# Mutating a helical minibinder against a PIN domain protein

The target was a PIN domain-containing protein from the Terrabacteria group: MSASRTLVFDTSPLCHFARSDWLGVLKAVVGERAAVIPDVVAFELRNLASNDDRIGAVLRAPWIEHRELRNPQELAAFAQFSARLVRRNRNRGEAGVLALARTLPGIAVVDDAAGRRAARDYSIEYCPTLRLLCEAIRTGLLTVPLVSALADDLLINEYRLPFAPGGFEKWAREHGMLE

The starting design was a 77-residue minibinder: MSEEERRKRRDRKRAVRVQKRFLNRVANKPPAEAHRIALSTARDIQRSYPDSPALAAVHRSIEDHTIEPYLRYLAAQ

The site included a patch around target S20, D21, W22, G24, V25, K27 and A28, with P62 and W63 nearby. It also took in T139, the loop from G140 to T143, and a helical face bearing P145, L146, A149 and D153. The binder initially met this surface mainly through helix 1.

Every structure and binding outcome here came from computation, and none was measured. Each mutant was compared with the parent sequence, meaning the best design up to that point.

## 1. N24I and A27G

The N24I and A27G mutant scored far below the starting design. Binder N24 had hydrogen-bonded to the backbone of target D21 and G24 and to the D21 side chain, while binder A27 had rested against target K27. Isoleucine has no polar group for such bonds, and glycine gives up a methyl group and tends to loosen helices. Either could have mattered, but the model could not place this mutant reliably.

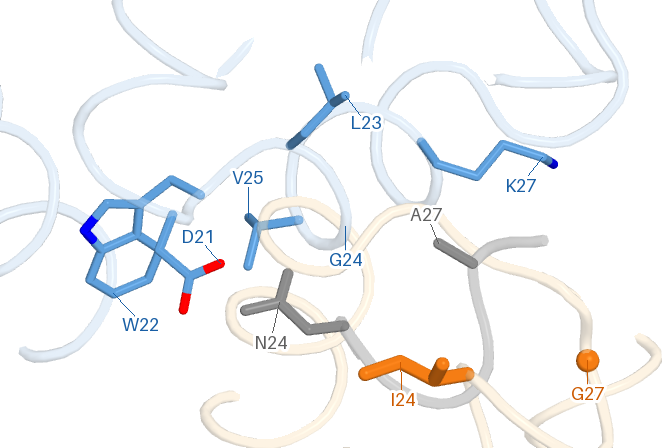
N24I and A27G laid onto the parent's pose near target D21, G24 and K27, with old side chains gray, new ones orange and target residues blue. Each close-up shows one of several predicted models, with close polar atoms joined by dashes; the description keeps to bonds found in a majority of the models.

## 2. R12K

R12K was predicted to be deleterious. In helix 1, the arginine had only grazed target P145, whereas the lysine packed against it, and binder L71 gained contact with target L141. These contacts did not explain the decline: more contact need not mean a better design.

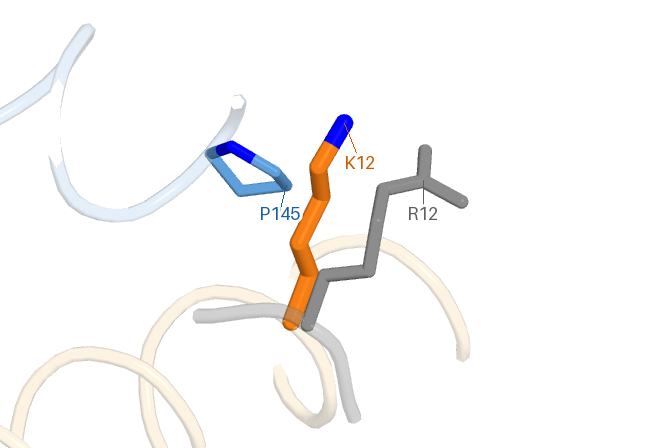
R12K beside target P145.

## 3. A56G

A56G was predicted to be helpful and became the parent sequence. Neither residue at this helix 3 position made lasting contact with the target. Glycine might have let the binder's helices settle differently, but the contacts offered no explanation.

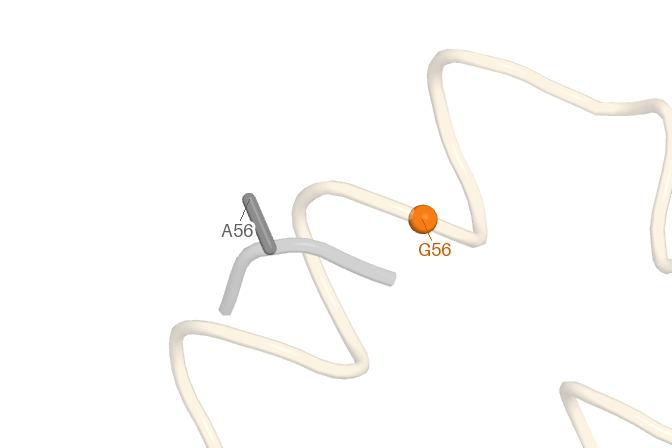
A56G, with the old binder laid onto the new pose and no target residue close enough to draw.

## 4. L23V and R72K

With L23V and R72K, the binder was far less likely to bind, by the model. Binder L23 had packed on target V25 and A28, while R72, in helix 3, had no persistent contact. Valine is shorter than leucine and less comfortable in a helix, making L23V the likelier culprit. However, the mutations were not separated, and no dependable pose emerged.

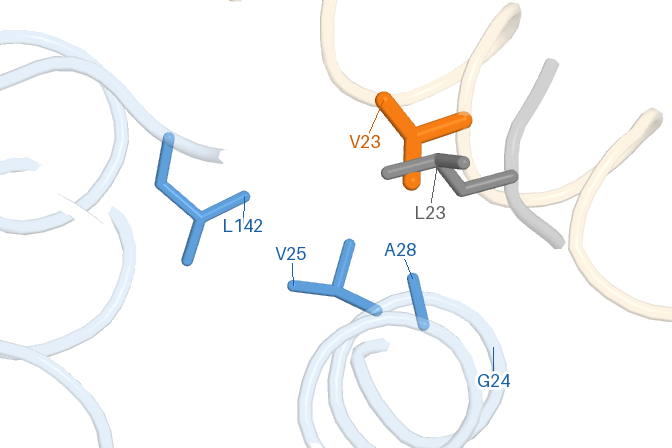
L23V near target G24, V25, A28 and L142.

## 5. V16I and N24Q

Combining V16I with N24Q was predicted to be very harmful. Binder V16 had packed on target P145 and L146; the larger isoleucine touched P145 and A149 instead. Glutamine at binder position 24 kept the hydrogen bond to the target D21 backbone, but lost the bond to its side chain and merely packed on G24.

Binder K20 gained a bond to the D21 backbone, and binder N28 lost contact with target P62. Each mutation added just one carbon, suggesting a close fit at one or both positions.

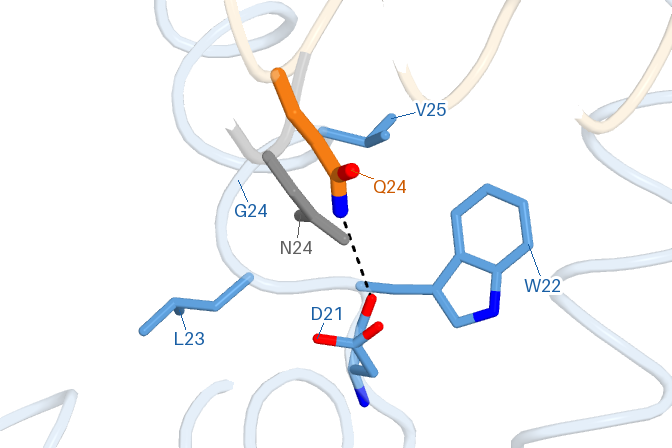
N24Q near target D21, W22, G24 and V25.

## 6. K20A and N24Q

The mutant carrying K20A and N24Q scored far below the parent sequence. Binder K20 had hydrogen-bonded to the target S20 backbone, packed on D21 and W22, and formed a salt bridge with D153. Alanine lacks the reach and charge for that role. The pose was too uncertain to read, and since N24Q also appeared in the previous mutant, the cost of K20A alone remained unknown.

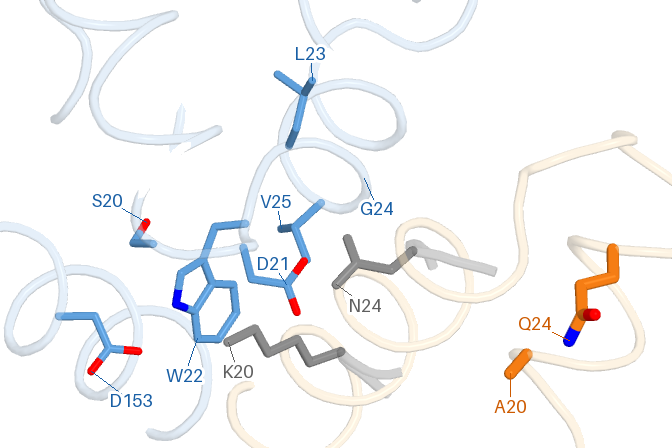
K20A and N24Q laid onto the parent's pose near target S20, D21, W22, G24 and D153.

## 7. S48D and P53E

S48D and P53E together were predicted to make binding much tighter, and both joined A56G in the parent sequence. Neither position, in helices 2 and 3 respectively, contacted the target steadily before or after.

The interface changed elsewhere. Binder Q19 gained a hydrogen bond to target T143, binder S61 gained one to the target G140 backbone, and binder A27 now packed on target G24. Binder N28 lost its bond to target W63.

Added negative charge on this arginine-rich binder, or removal of the rigid proline, may have helped helix 3 settle against the target loop. Neither mutation could be credited alone.

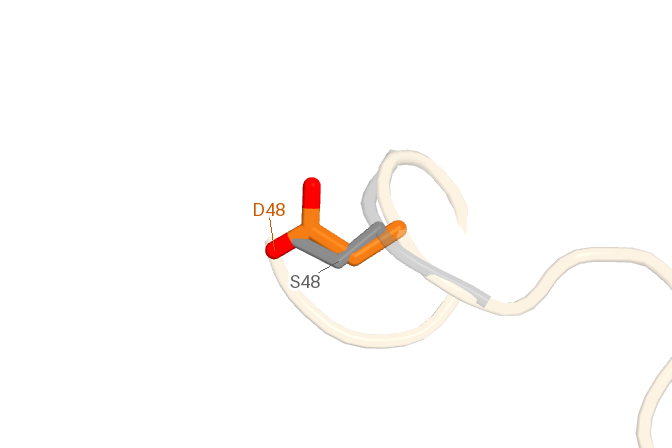
S48D, with the old binder laid onto the new pose and no target residue within drawing range.

## 8. L23I and S61D

The L23I and S61D mutant was predicted to bind more weakly. Isoleucine at binder position 23 kept contact with target V25 but lost A28. Binder S61 had hydrogen-bonded to the backbone of target G140 and L141 and packed on L141; aspartate only brushed G140. Unlike serine, charged aspartate cannot donate a hydrogen bond, which may have made it a poor partner for this loop.

Binder Q19 also lost its bonds to target L141 and T143, and binder R12 lost contact with target P145. Binder K20 regained its salt bridge with target D153, evidently without compensating.

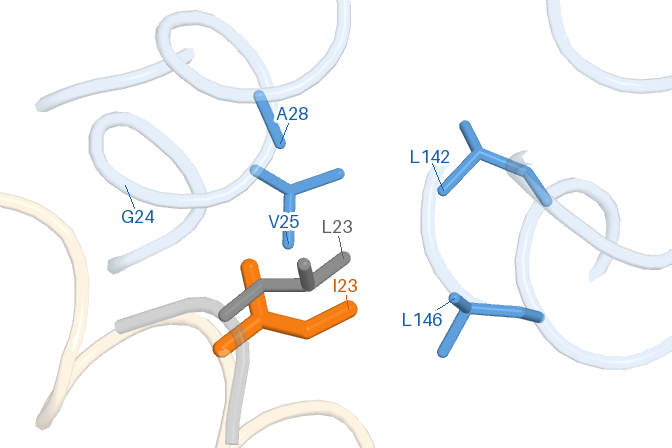
L23I near target V25, A28, L142 and L146.

## 9. K8E

K8E was predicted to be neutral and was not kept. It reversed a charge early in helix 1, where neither side chain engaged the target. Extra negative charge was therefore not helpful everywhere.

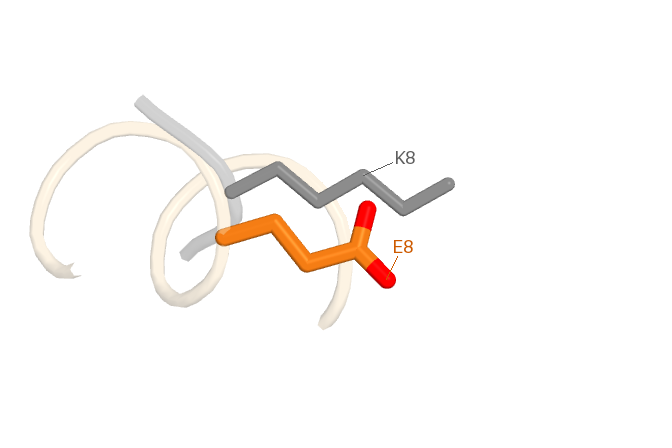
K8E, with no target residue near enough to show.

## 10. S52A

S52A scored about level with the parent sequence, which was retained. This binder loop position lay outside the interface with either residue, so the lost hydroxyl had no steady partner on the target.

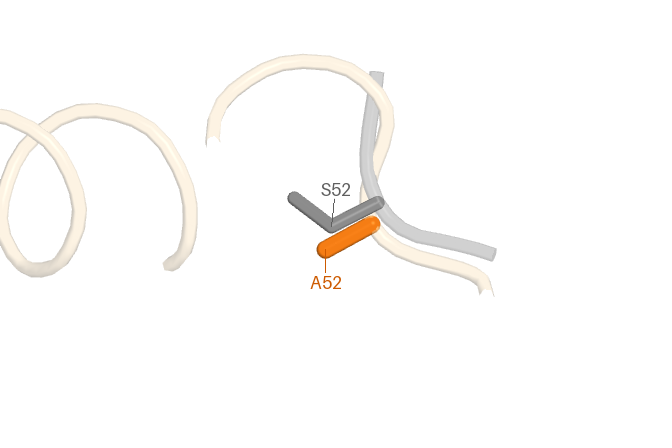
S52A, with no target residue in drawing range.

## 11. H35Y

By the model, H35Y left the binder about as likely to bind, and it was set aside. Neither histidine nor the larger tyrosine at this helix 2 position held any contact with the target.

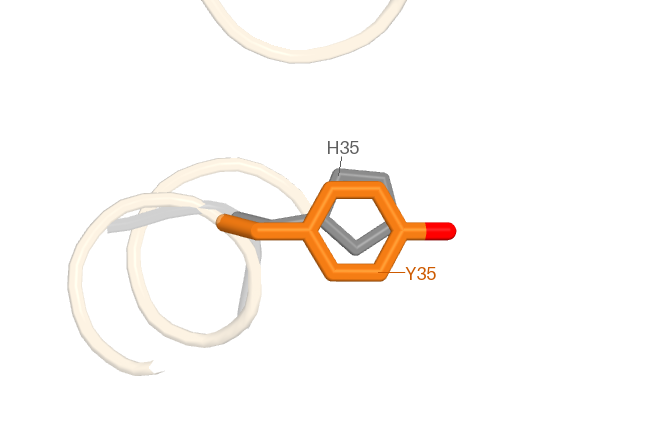
H35Y, with no target residue close enough to appear.

## 12. E63M and L71E

Together, E63M and L71E were predicted to be harmless, though not an improvement to carry forward. Both lay in helix 3 without stable target contacts, before or after. Binder S61 stopped packing on target L141 but kept its hydrogen bonds, hinting that the bonds mattered more.

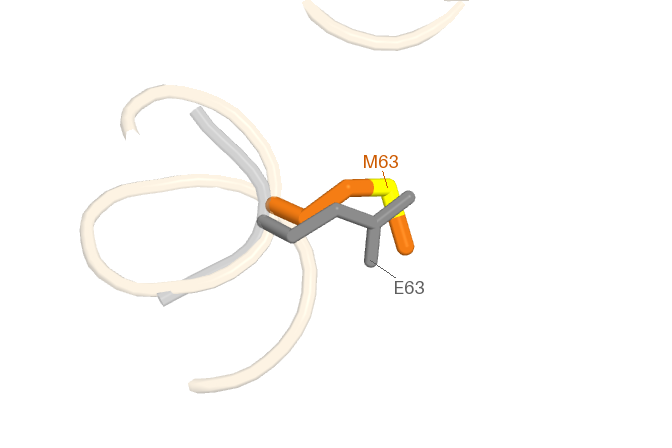
E63M, with no target residue near enough to draw.

## 13. Q19N and A27T

Q19N with A27T was predicted to be strongly deleterious. Binder Q19 had hydrogen-bonded to target T143 and the L141 backbone while packing on L146. Asparagine kept only the packing, presumably because its amide no longer reached the loop. Threonine at binder position 27 touched target K27 as well as G24.

Along helix 1, K20 lost its bond to the target S20 backbone, N24 lost its bond to the target D21 backbone, and L23 lost contact with target A28. The shorter amide, the bulkier threonine or both may have displaced the helix.

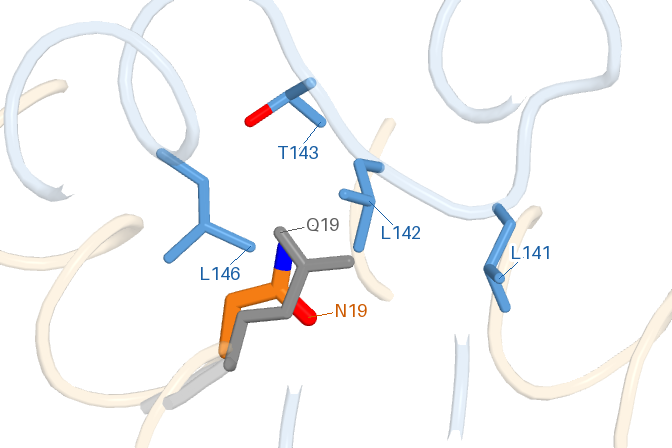
Q19N near target L141, L142, T143 and L146.

## 14. R14I

R14I made little difference to predicted binding and was not adopted. Although it replaced a charged side chain with a hydrophobic one in helix 1, neither engaged the target. Position 14 probably faced away from the site.

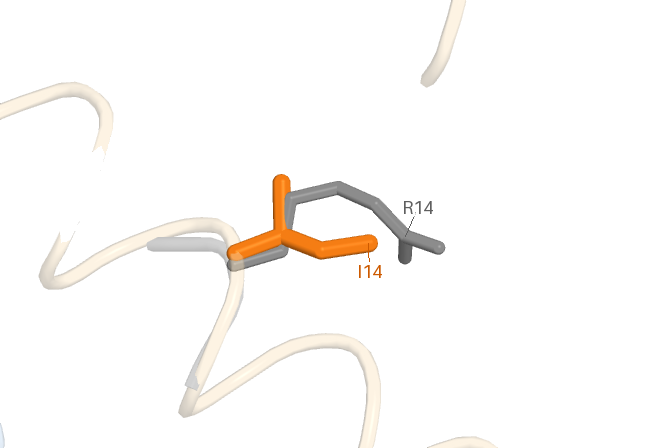
R14I, with no target residue within drawing distance.

## 15. K20R and N24R

The K20R and N24R mutant scored below the parent sequence. Arginine at binder position 20 kept the bond to the target S20 backbone and the packing on W22. It also bonded to the D21 backbone and formed a salt bridge with D153. Arginine at binder position 24 formed a salt bridge with target D21 but gave up asparagine's bonds to the backbone of D21 and G24. Binder S61 also stopped packing on target L141.

One reading is that the salt bridges could not replace the close backbone bonding of N24, although neither mutation was tested alone.

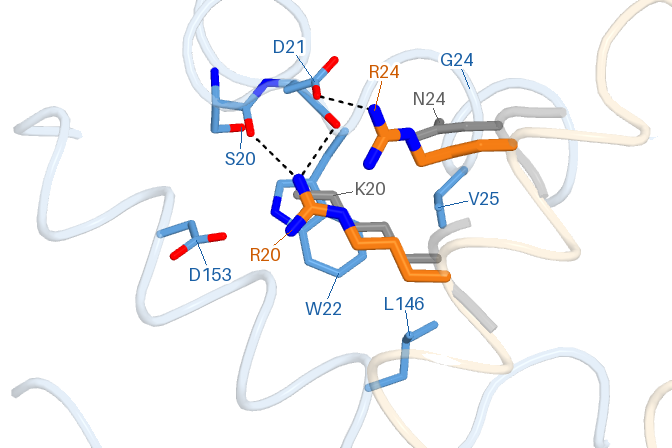
K20R and N24R near target S20, D21, W22, G24 and D153.

## 16. K13R

The predicted effect of K13R was neutral, so the parent sequence stood. The swap preserved a positive charge in helix 1, and neither residue made sustained contact with the target.

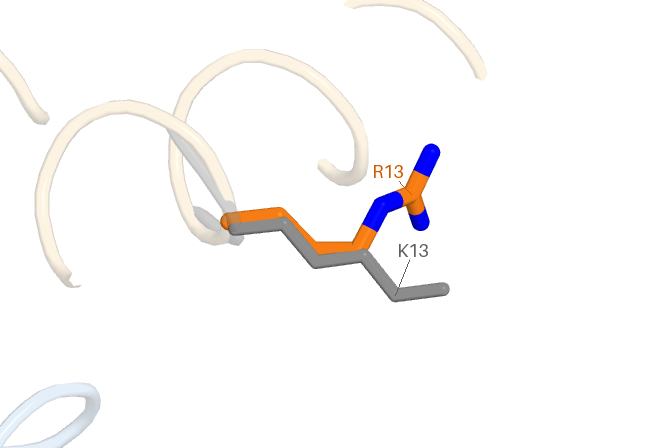
K13R, with no target residue close enough to show.

## 17. K29E

K29E was predicted to bind about as tightly as the parent sequence and was not retained. This binder loop position adjoined N28, which touched target P62, but neither lysine nor glutamate joined the interface.

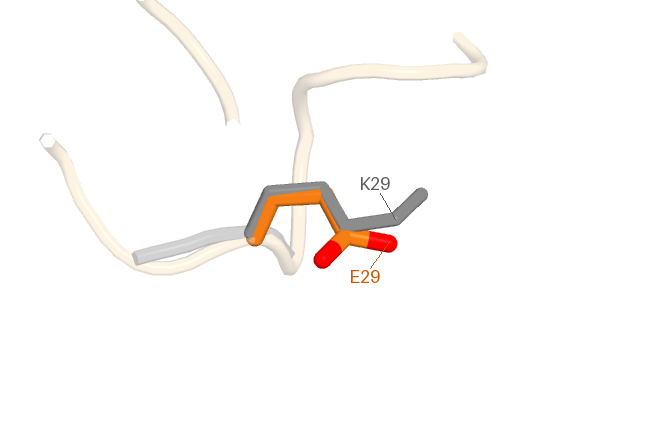
K29E, with no target residue near enough to appear.

## The resulting design

The best design was mutant 7, carrying S48D, P53E and A56G: MSEEERRKRRDRKRAVRVQKRFLNRVANKPPAEAHRIALSTARDIQRDYPDSEALGAVHRSIEDHTIEPYLRYLAAQ

It scored far above the starting design, with a confidently modelled interface, although none of its mutated residues steadily touched the target.

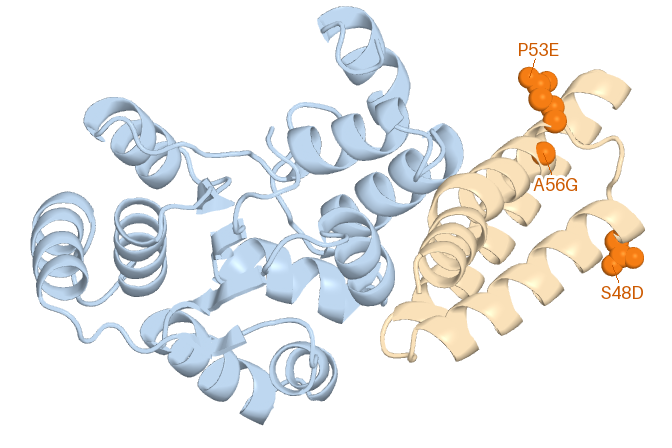
The final complex, with the target pale blue, the binder pale orange and side chains that differ from the start as orange spheres.

## What the predictions favor

The predictions favor a helix 1 that combines nonpolar packing with hydrogen bonds to the target backbone. Binder V16 and L23 suit target P145/L146 and V25/A28 respectively. Small A27 fits against target G24, arginine is preferred to lysine at binder position 12 beside target P145, and binder N28 rests on target P62.

Among the binder's polar residues, Q19 has the length to reach target L141 and T143, K20 reaches the target S20 backbone while packing on D21 and W22, and N24 offers a short amide to the backbone of target D21 and G24. From helix 3, the small hydroxyl of S61 bonds to the backbone of target G140 and L141. Binder H65, never mutated, bonds to the backbone of target T139 and L141 and packs along that stretch.

The predictions argue against resizing these side chains or trading backbone hydrogen bonds for salt bridges, though most of that evidence came from paired mutations. Away from the interface, they tolerate many substitutions and favor G56 and the D48/E53 pair, probably through how the binder presents its helices.